# Designing a minibinder for a Sorangium glycogen-binding domain

The target is an AMP-activated protein kinase glycogen-binding domain-containing protein from Sorangium.

Target sequence: MKRIKLKLHSDEYHLSAVGFLFEAPAPAADPEGVKPFSIRNTVFPEFDLEPGNYVFRFRIRNGSGKFQLFAFDPKTNQSTRAEYDTASGADGLTFRFTVAP

Starting binder: MTREEKLKILKEKAKEIIKYFSSLGIDEFYFFSEKNLVYGFMFELNDDYDLAVILTPDKIKMEEVKNQ

Computed backbone of the complex, before any changes:
């Protein structure tokens, strides 16, 4: 199990997002495998995750503009990054990352 | 049951769902579904909290999400 930090980053905009984190494929018949949460520029939620492939399905709740999502493993200094622009869509968004063994 | 009968029932149920959300003052929500029959809904309750509802065929989890 590893401690993974998520970060929403935008240089110029104040944004918040809400959504669900789960391992892919999503756990059948077990809602406890799906973790709802919110995130914004100033908050860095942390999760203890088993190795595997993860999906954060989300929408922007407030704000607009360009932003990035990061999943960061502080022990390895490895991160996954994705870039977004609400002009291309603010709903039905997906951020995928892997937690290494 | 014919295709037309199924469509009529689905239309009636959709109207009921929309009326129910409107009566609760819910005008924004997000949902997703996944092939393992997991459904997630995020309902905006007020400025401070959303309600997350996660469903499978046999179980439900509800959790408040603070807007932070």
């Amino acid at each position: 199990m590893k401690r993974i930090k998520l970060k929403l980053h935008s240089d110029e905009y104040h944004l918040s997002a809400v959504g669900f984190l789960f391992e892919a494929p999503a756990p059948a018949a077990d809602p406890e495998g799906v973790k709802p949460f919110s995130i914004r520029n100033t908050v860095f939620p942390e999760f203890d995750l088993e190795p595997g492939n993860y999906v954060f399905r989300f929408r922007i709740r407030n704000g607009s503009g360009k932003f990035q999502l990061f999943a960061f493993d502080p022990k390895t200094n490895q991160s996954t990054r994705a870039e977004y622009d609400t002009a291309s869509g603010a709903d039905g968004l997906t951020f995928r990352f892997t937690v290494a063994p | 049951m014919t295709r037309e009968e199924k469509l009529k029932i689905l239309k009636e149920k959709a109207k009921e769902i929309i009326k129910y959300f409107s009566s609760l003052g819910i005008d924004e929500f997000y949902f997703f579904s996944e092939k393992n029959l997991v459904y997630g809904f995020m309902f905006e309750l007020n400025d401070d909290y959303d309600l997350a509802v996660i469903l499978t065929p046999d179980k439900i989890k509800m959790e408040e999400v603070k807007n932070q």

Nothing here is measured: all structures and binding effects are model predictions.

## The binder's strands

Round 1 swaps F32W/M42N/V65A into the starting binder, which has no reliable pose and so no contacts to read. The predicted effect on binding is to reduce it. The variant also lacks a reliable pose, leaving the loss unexplained.

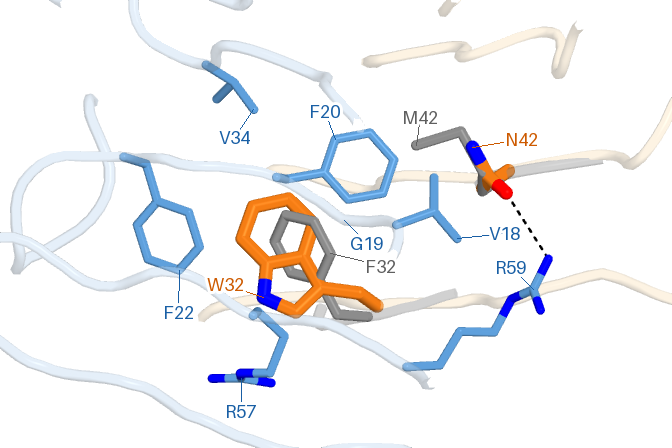
F32W/M42N near target F20, F22 and R57, with old side chains gray, new ones orange and target residues blue. Dashes in these pictures mark polar contacts in a single prediction; the text goes by what most predictions agree on, which may be fewer bonds.

Round 2 changes the starting binder by E28D/D50H. What follows is a large predicted enhancement, making this the running best. A pose emerges, with binder D28 forming a salt bridge to target R59 and H50 resting on target R61. The shorter acid may suit R59, but either swap could be responsible.

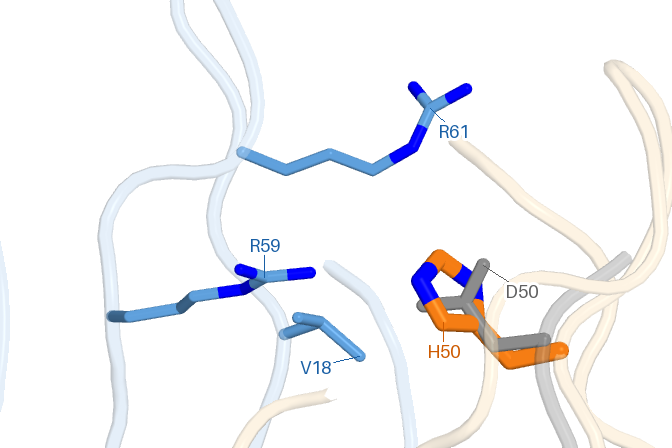
D50H beside target V18, R59 and R61.

Round 3 tries L37F/F41Y/M42S. Binder L37 and F41 only graze the target, while M42 covers target V18, G19, F20 and P36. The modelled complex forms far less readily, and the pose becomes uncertain. A small, polar serine probably cannot cover that nonpolar patch.

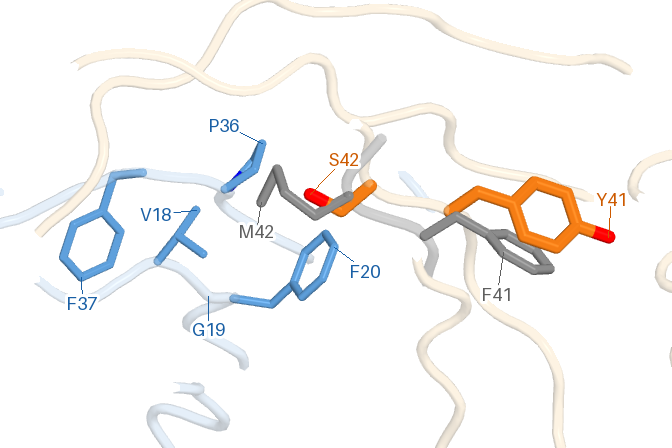
M42S/F41Y laid onto the earlier pose, near target V18, F20 and P36.

Round 4 brings F29Y/Y30F/V38L. Binder F29 brushes target R59, and V38 touches target A29. Binder Y30 lies on target F20, R57, F58, R59 and D91, hydrogen bonding to F58's backbone. The predicted interface becomes stronger, and all three swaps enter the running best. F30 gives up the hydrogen bond and D91 contact, L38 reaches target V34, and binder E44 gains a salt bridge to R59. The ring seems to matter more than its hydroxyl.

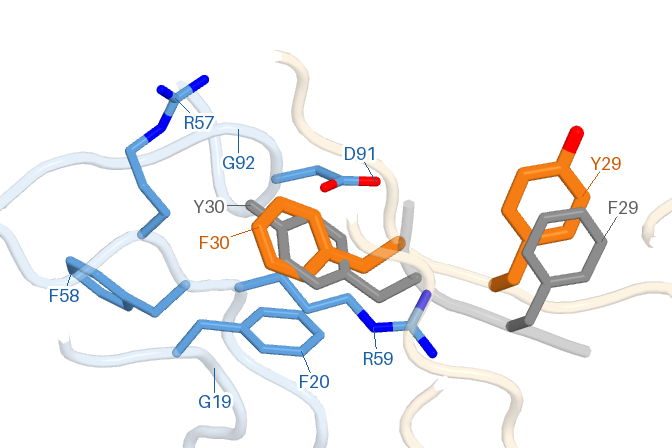
Y30F/F29Y beside target F20, R57, F58 and R59.

## Target F20 and the P31 region

Round 5 tests F30I/K61S/K66M. Binder F30 spans target F20 and R57–R59, K61 pairs with target E32, and K66 skims target S38. The binder is now expected to bind far less readily. I30 loses F20 and R57, and S61 loses the salt bridge. Either loss could outweigh M66's new backbone hydrogen bond to S38.

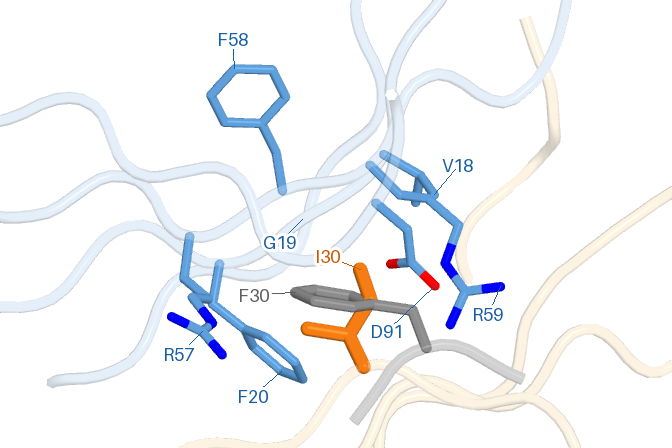
F30I beside target F20, R57, F58 and R59.

Round 6 makes M42L/K61Q/K66L, revisiting the nonpolar patch under binder M42, K61's salt bridge and K66's faint contact. The predicted effect is to reduce binding sharply. L42 keeps only target V18 and F20, and neutral Q61 cannot form a salt bridge with E32. Methionine's reach and lysine's charge may both count.

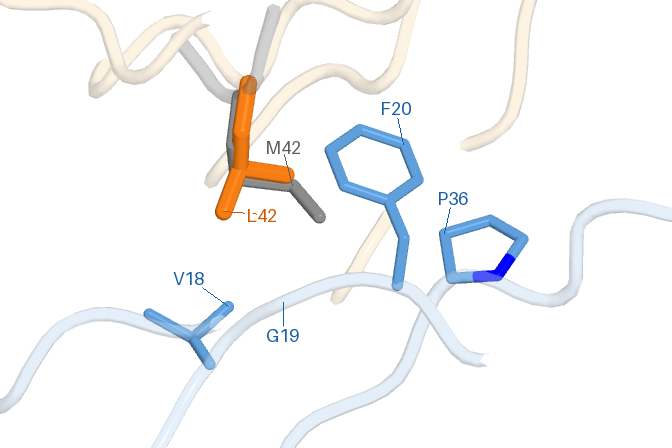
M42L beside target V18, G19, F20 and P36.

Round 7 introduces S33N/H50F/I54T. Binder S33 grazes target R57, H50 touches target V18 and R61, and I54 sits among target F20, P31, V34 and P36. Predicted binding is impaired. N33 and F50 keep their contacts, but T54 loses F20 and P36, and binder K61's salt bridge disappears. A hydroxyl probably suits these nonpolar surroundings poorly.

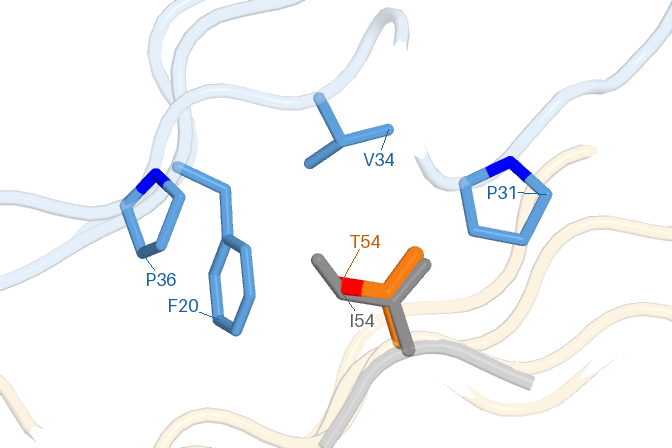
I54T among target F20, P31, V34 and P36.

Round 8 applies H50N/I54V/E63Q to the same binder H50 and I54, plus E63, which rests on target P36. The modelled complex forms more readily, giving a new running best. N50 hydrogen bonds to target R61, V54 retains F20, P31 and V34, and Q63 stays on P36. Valine is about threonine's size, so staying nonpolar may matter, though no swap is isolated.

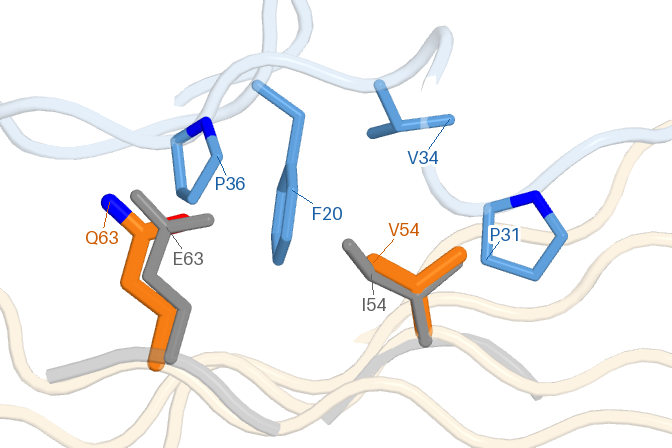
I54V/E63Q beside target F20, P31, V34 and P36.

## The target's arginines and aromatic rings

Round 9 tries F32L/E44L/K59E. Binder F32 contacts target F20, F22 and R57, E44 bridges target R59 and R61, and K59 leans on target P31. The predicted interface becomes much weaker. L32 and E59 keep their partners, but L44 forfeits both salt bridges, the likeliest cost.

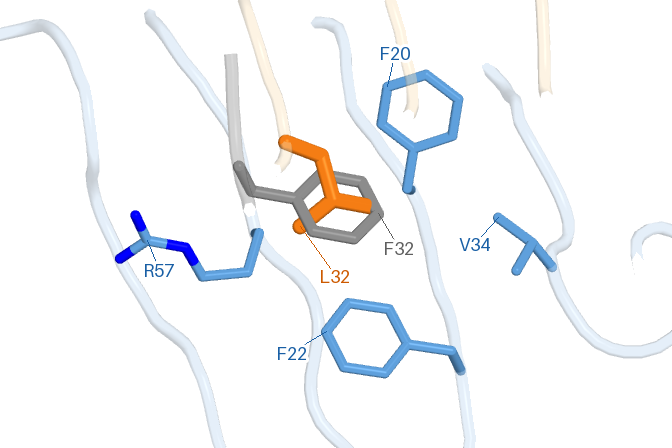
F32L beside target F20, F22 and R57.

Round 10 tests F30D/N50Y/K59D, replacing the binder's ring on target F20, a hydrogen bond partner of target R61, and the lysine on target P31. The binder is expected to bind far less readily. Y50 and D59 preserve those contacts. D30 bridges R59 and R61 but abandons F20, R57 and F58, so charge pairing seems a poor substitute for broad packing.

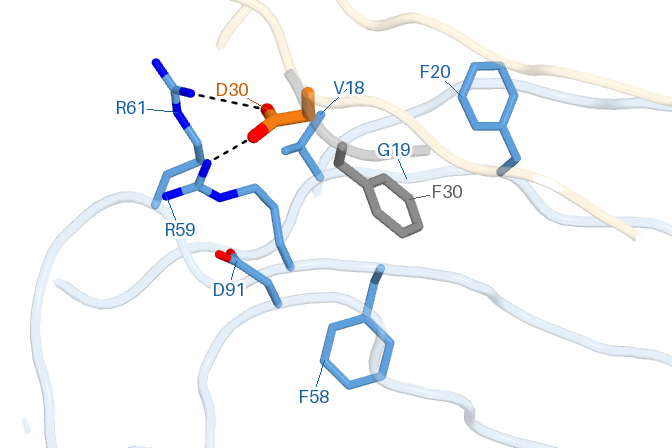
F30D near target F20, R59 and R61.

Round 11 makes F32V/N46Y/V54W. Binder F32 and V54 both touch target F20, and N46 makes a backbone hydrogen bond to target R61. The predicted effect is to reduce binding greatly. V32 and W54 add hydrogen bonds, but Y46 has no lasting contact, and binder E34 and E44 each lose a salt bridge. The bulky tryptophan may shift the binder.

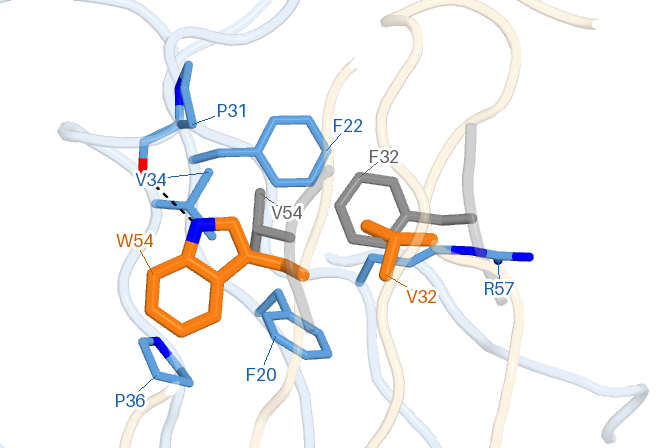
V54W/F32V near target F20, F22, P31 and V34.

## The target's loop around A29

Round 12 introduces F32I/L38Y/D47E. Binder F32 lies on target F20, F22 and R57, L38 on target A29 and V34, and D47 barely reaches target R61. Predicted binding suffers. I32 and E47 keep their partners, while Y38 trades A29 for target A26. Binder E34 loses its salt bridge to R57, perhaps displaced by the larger ring.

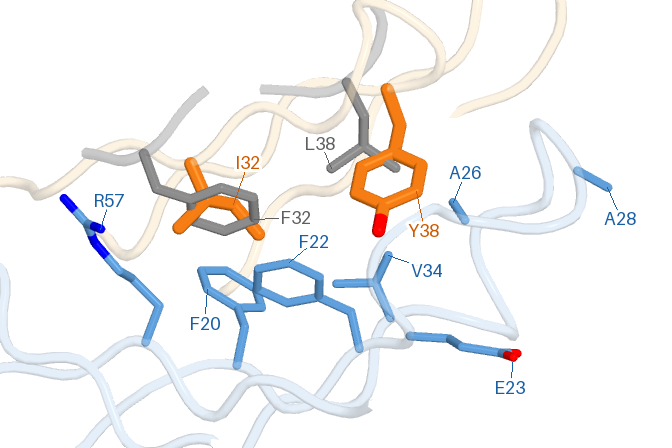
F32I/L38Y near target F22, A26, V34 and R57.

Round 13 tries E34M/L38S. Binder E34 touches target F22 and pairs with R57, while L38 covers target A29 and V34. The modelled complex forms less readily. M34 finds more nonpolar neighbours but lacks the charge, and S38 only grazes A29. The added packing apparently cannot repay these losses.

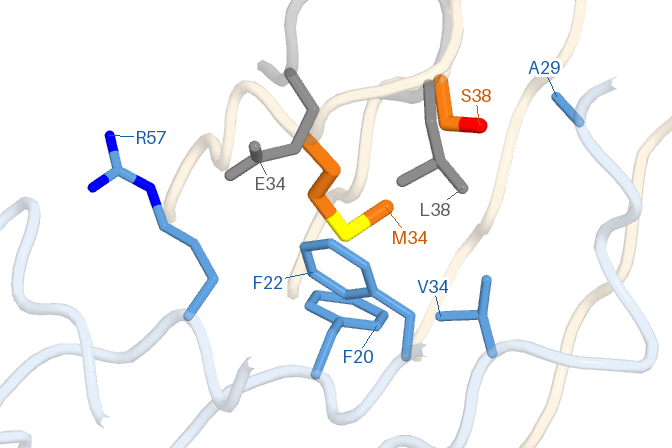
E34M/L38S, with the old binder laid onto the new pose, near target F22, A29, V34 and R57.

Round 14 tests Y29M/L38Y/A52L. Binder Y29 makes a backbone hydrogen bond to target R59, L38 sits against the loop, and A52 against target F20 and P36. The predicted interface becomes far weaker, with no dependable pose. Crowding at binder positions 38 and 52 is plausible, but there are no contacts to confirm it.

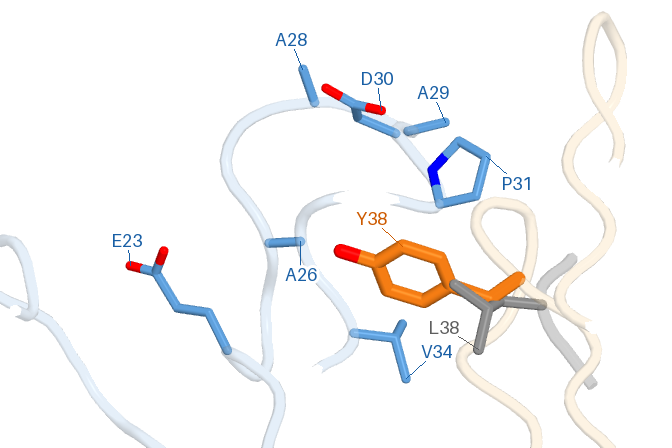
L38Y near target A26, A29 and V34.

## Around target R59 and the binder's tail

Round 15 brings F30H/G40L/N67S. Binder F30 spans target F20 and R57–R59, G40 skims F20, and N67 hydrogen bonds to target R61. The binder is expected to bind much less readily. L40 touches F20 and S67 switches to target S38, but H30 contacts only target V18 and R59. The smaller, polar ring may not anchor its strand, as binder D28 and Y29 lose their bonds to R59.

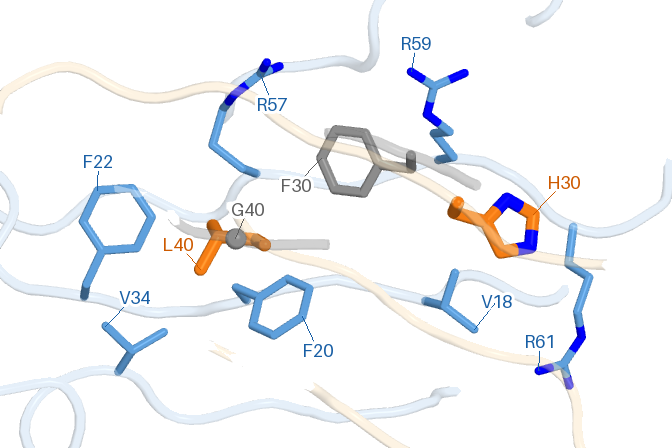
F30H/G40L near target V18, F20 and R59.

Round 16 makes F30Y/K59G, restoring a hydroxyl to that ring and removing the binder side chain on target P31. The predicted effect is to reduce binding steeply. Y30 exchanges R57 for target D91, and G59 hardly reaches P31. This agrees with round 4's apparent preference for phenylalanine, although glycine could also loosen its strand.

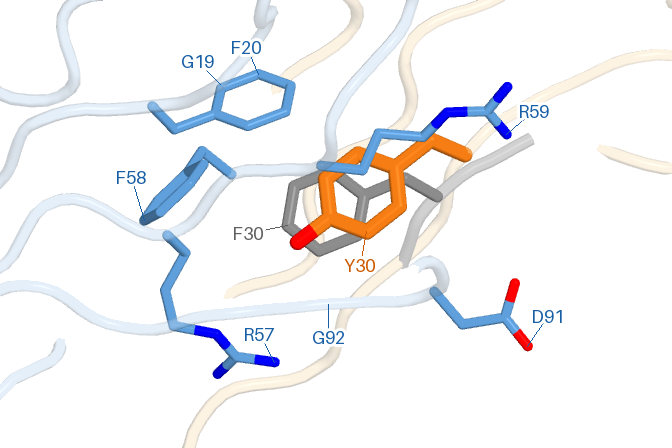
F30Y beside target F20, R57, F58 and D91.

Round 17 introduces F30M/M42F/Q68M. Binder F30 and M42 share target F20, and Q68 lies along target S38, I39, R40 and V43. A large predicted impairment follows. F42 adds target P36, while M68 keeps its packing but loses a backbone hydrogen bond to R40. M30 touches only R59 and R61, again suggesting that this position needs a flat, nonpolar ring.

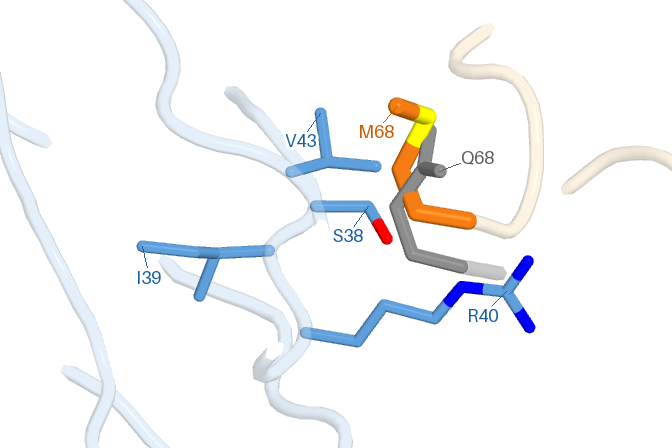
Q68M beside target S38, I39, R40 and V43.

Round 18 tries Y29W/E34H/D47K. Binder Y29 bonds to target R59, E34 pairs with target R57, and D47 grazes target R61. The modelled complex forms less readily. W29 loses the backbone hydrogen bond, H34 touches only target A26, and K47 stays peripheral. Removing two acids probably suits this arginine-rich face poorly.

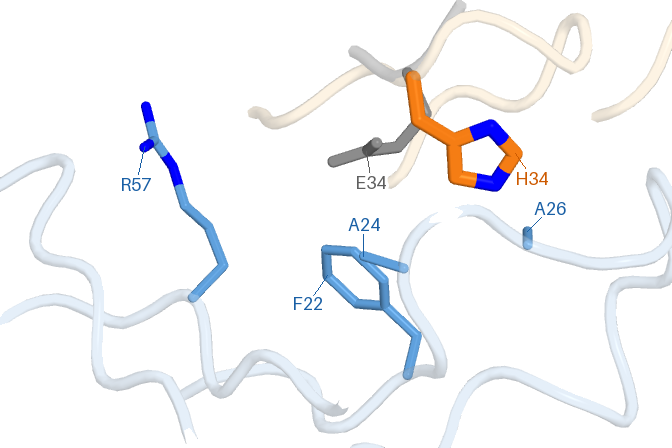
E34H near target F22, A26 and R57.

## The whole interface

The best design comes from round 8. It carries E28D/F29Y/Y30F/V38L/D50N/I54V/E63Q and is predicted to bind far better than the start, with a confident pose.

Final binder: MTREEKLKILKEKAKEIIKYFSSLGIDDYFFFSEKNLLYGFMFELNDDYNLAVVLTPDKIKMQEVKNQ

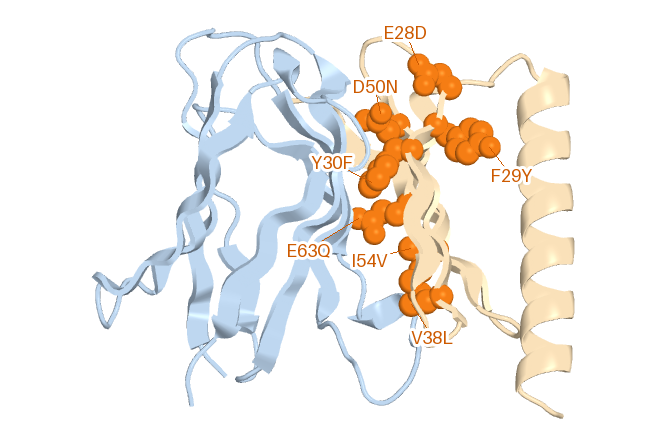
The final complex, with the target pale blue, the binder pale orange and side chains that differ from the start as orange spheres.

Since swaps always come in groups, single-position preferences remain inferences. The predictions favor a nonpolar centre over target F20: phenylalanine at binder positions 30 and 32, methionine at 42, and compact residues at 52 and 54. Binder L38 covers target A29 and V34, and the tail lies along target S38–R40.

Around that centre, they favor acids at binder positions 28, 34 and 44 facing the target's arginines, with asparagine at 50 bonding to R61. Binder K61 pairs with target E32, and K59 rests on target P31.

They disfavor replacing binder F30 or M42, putting polar or bulky groups at 38 or 54, and giving up salt bridges, even when new contacts appear elsewhere.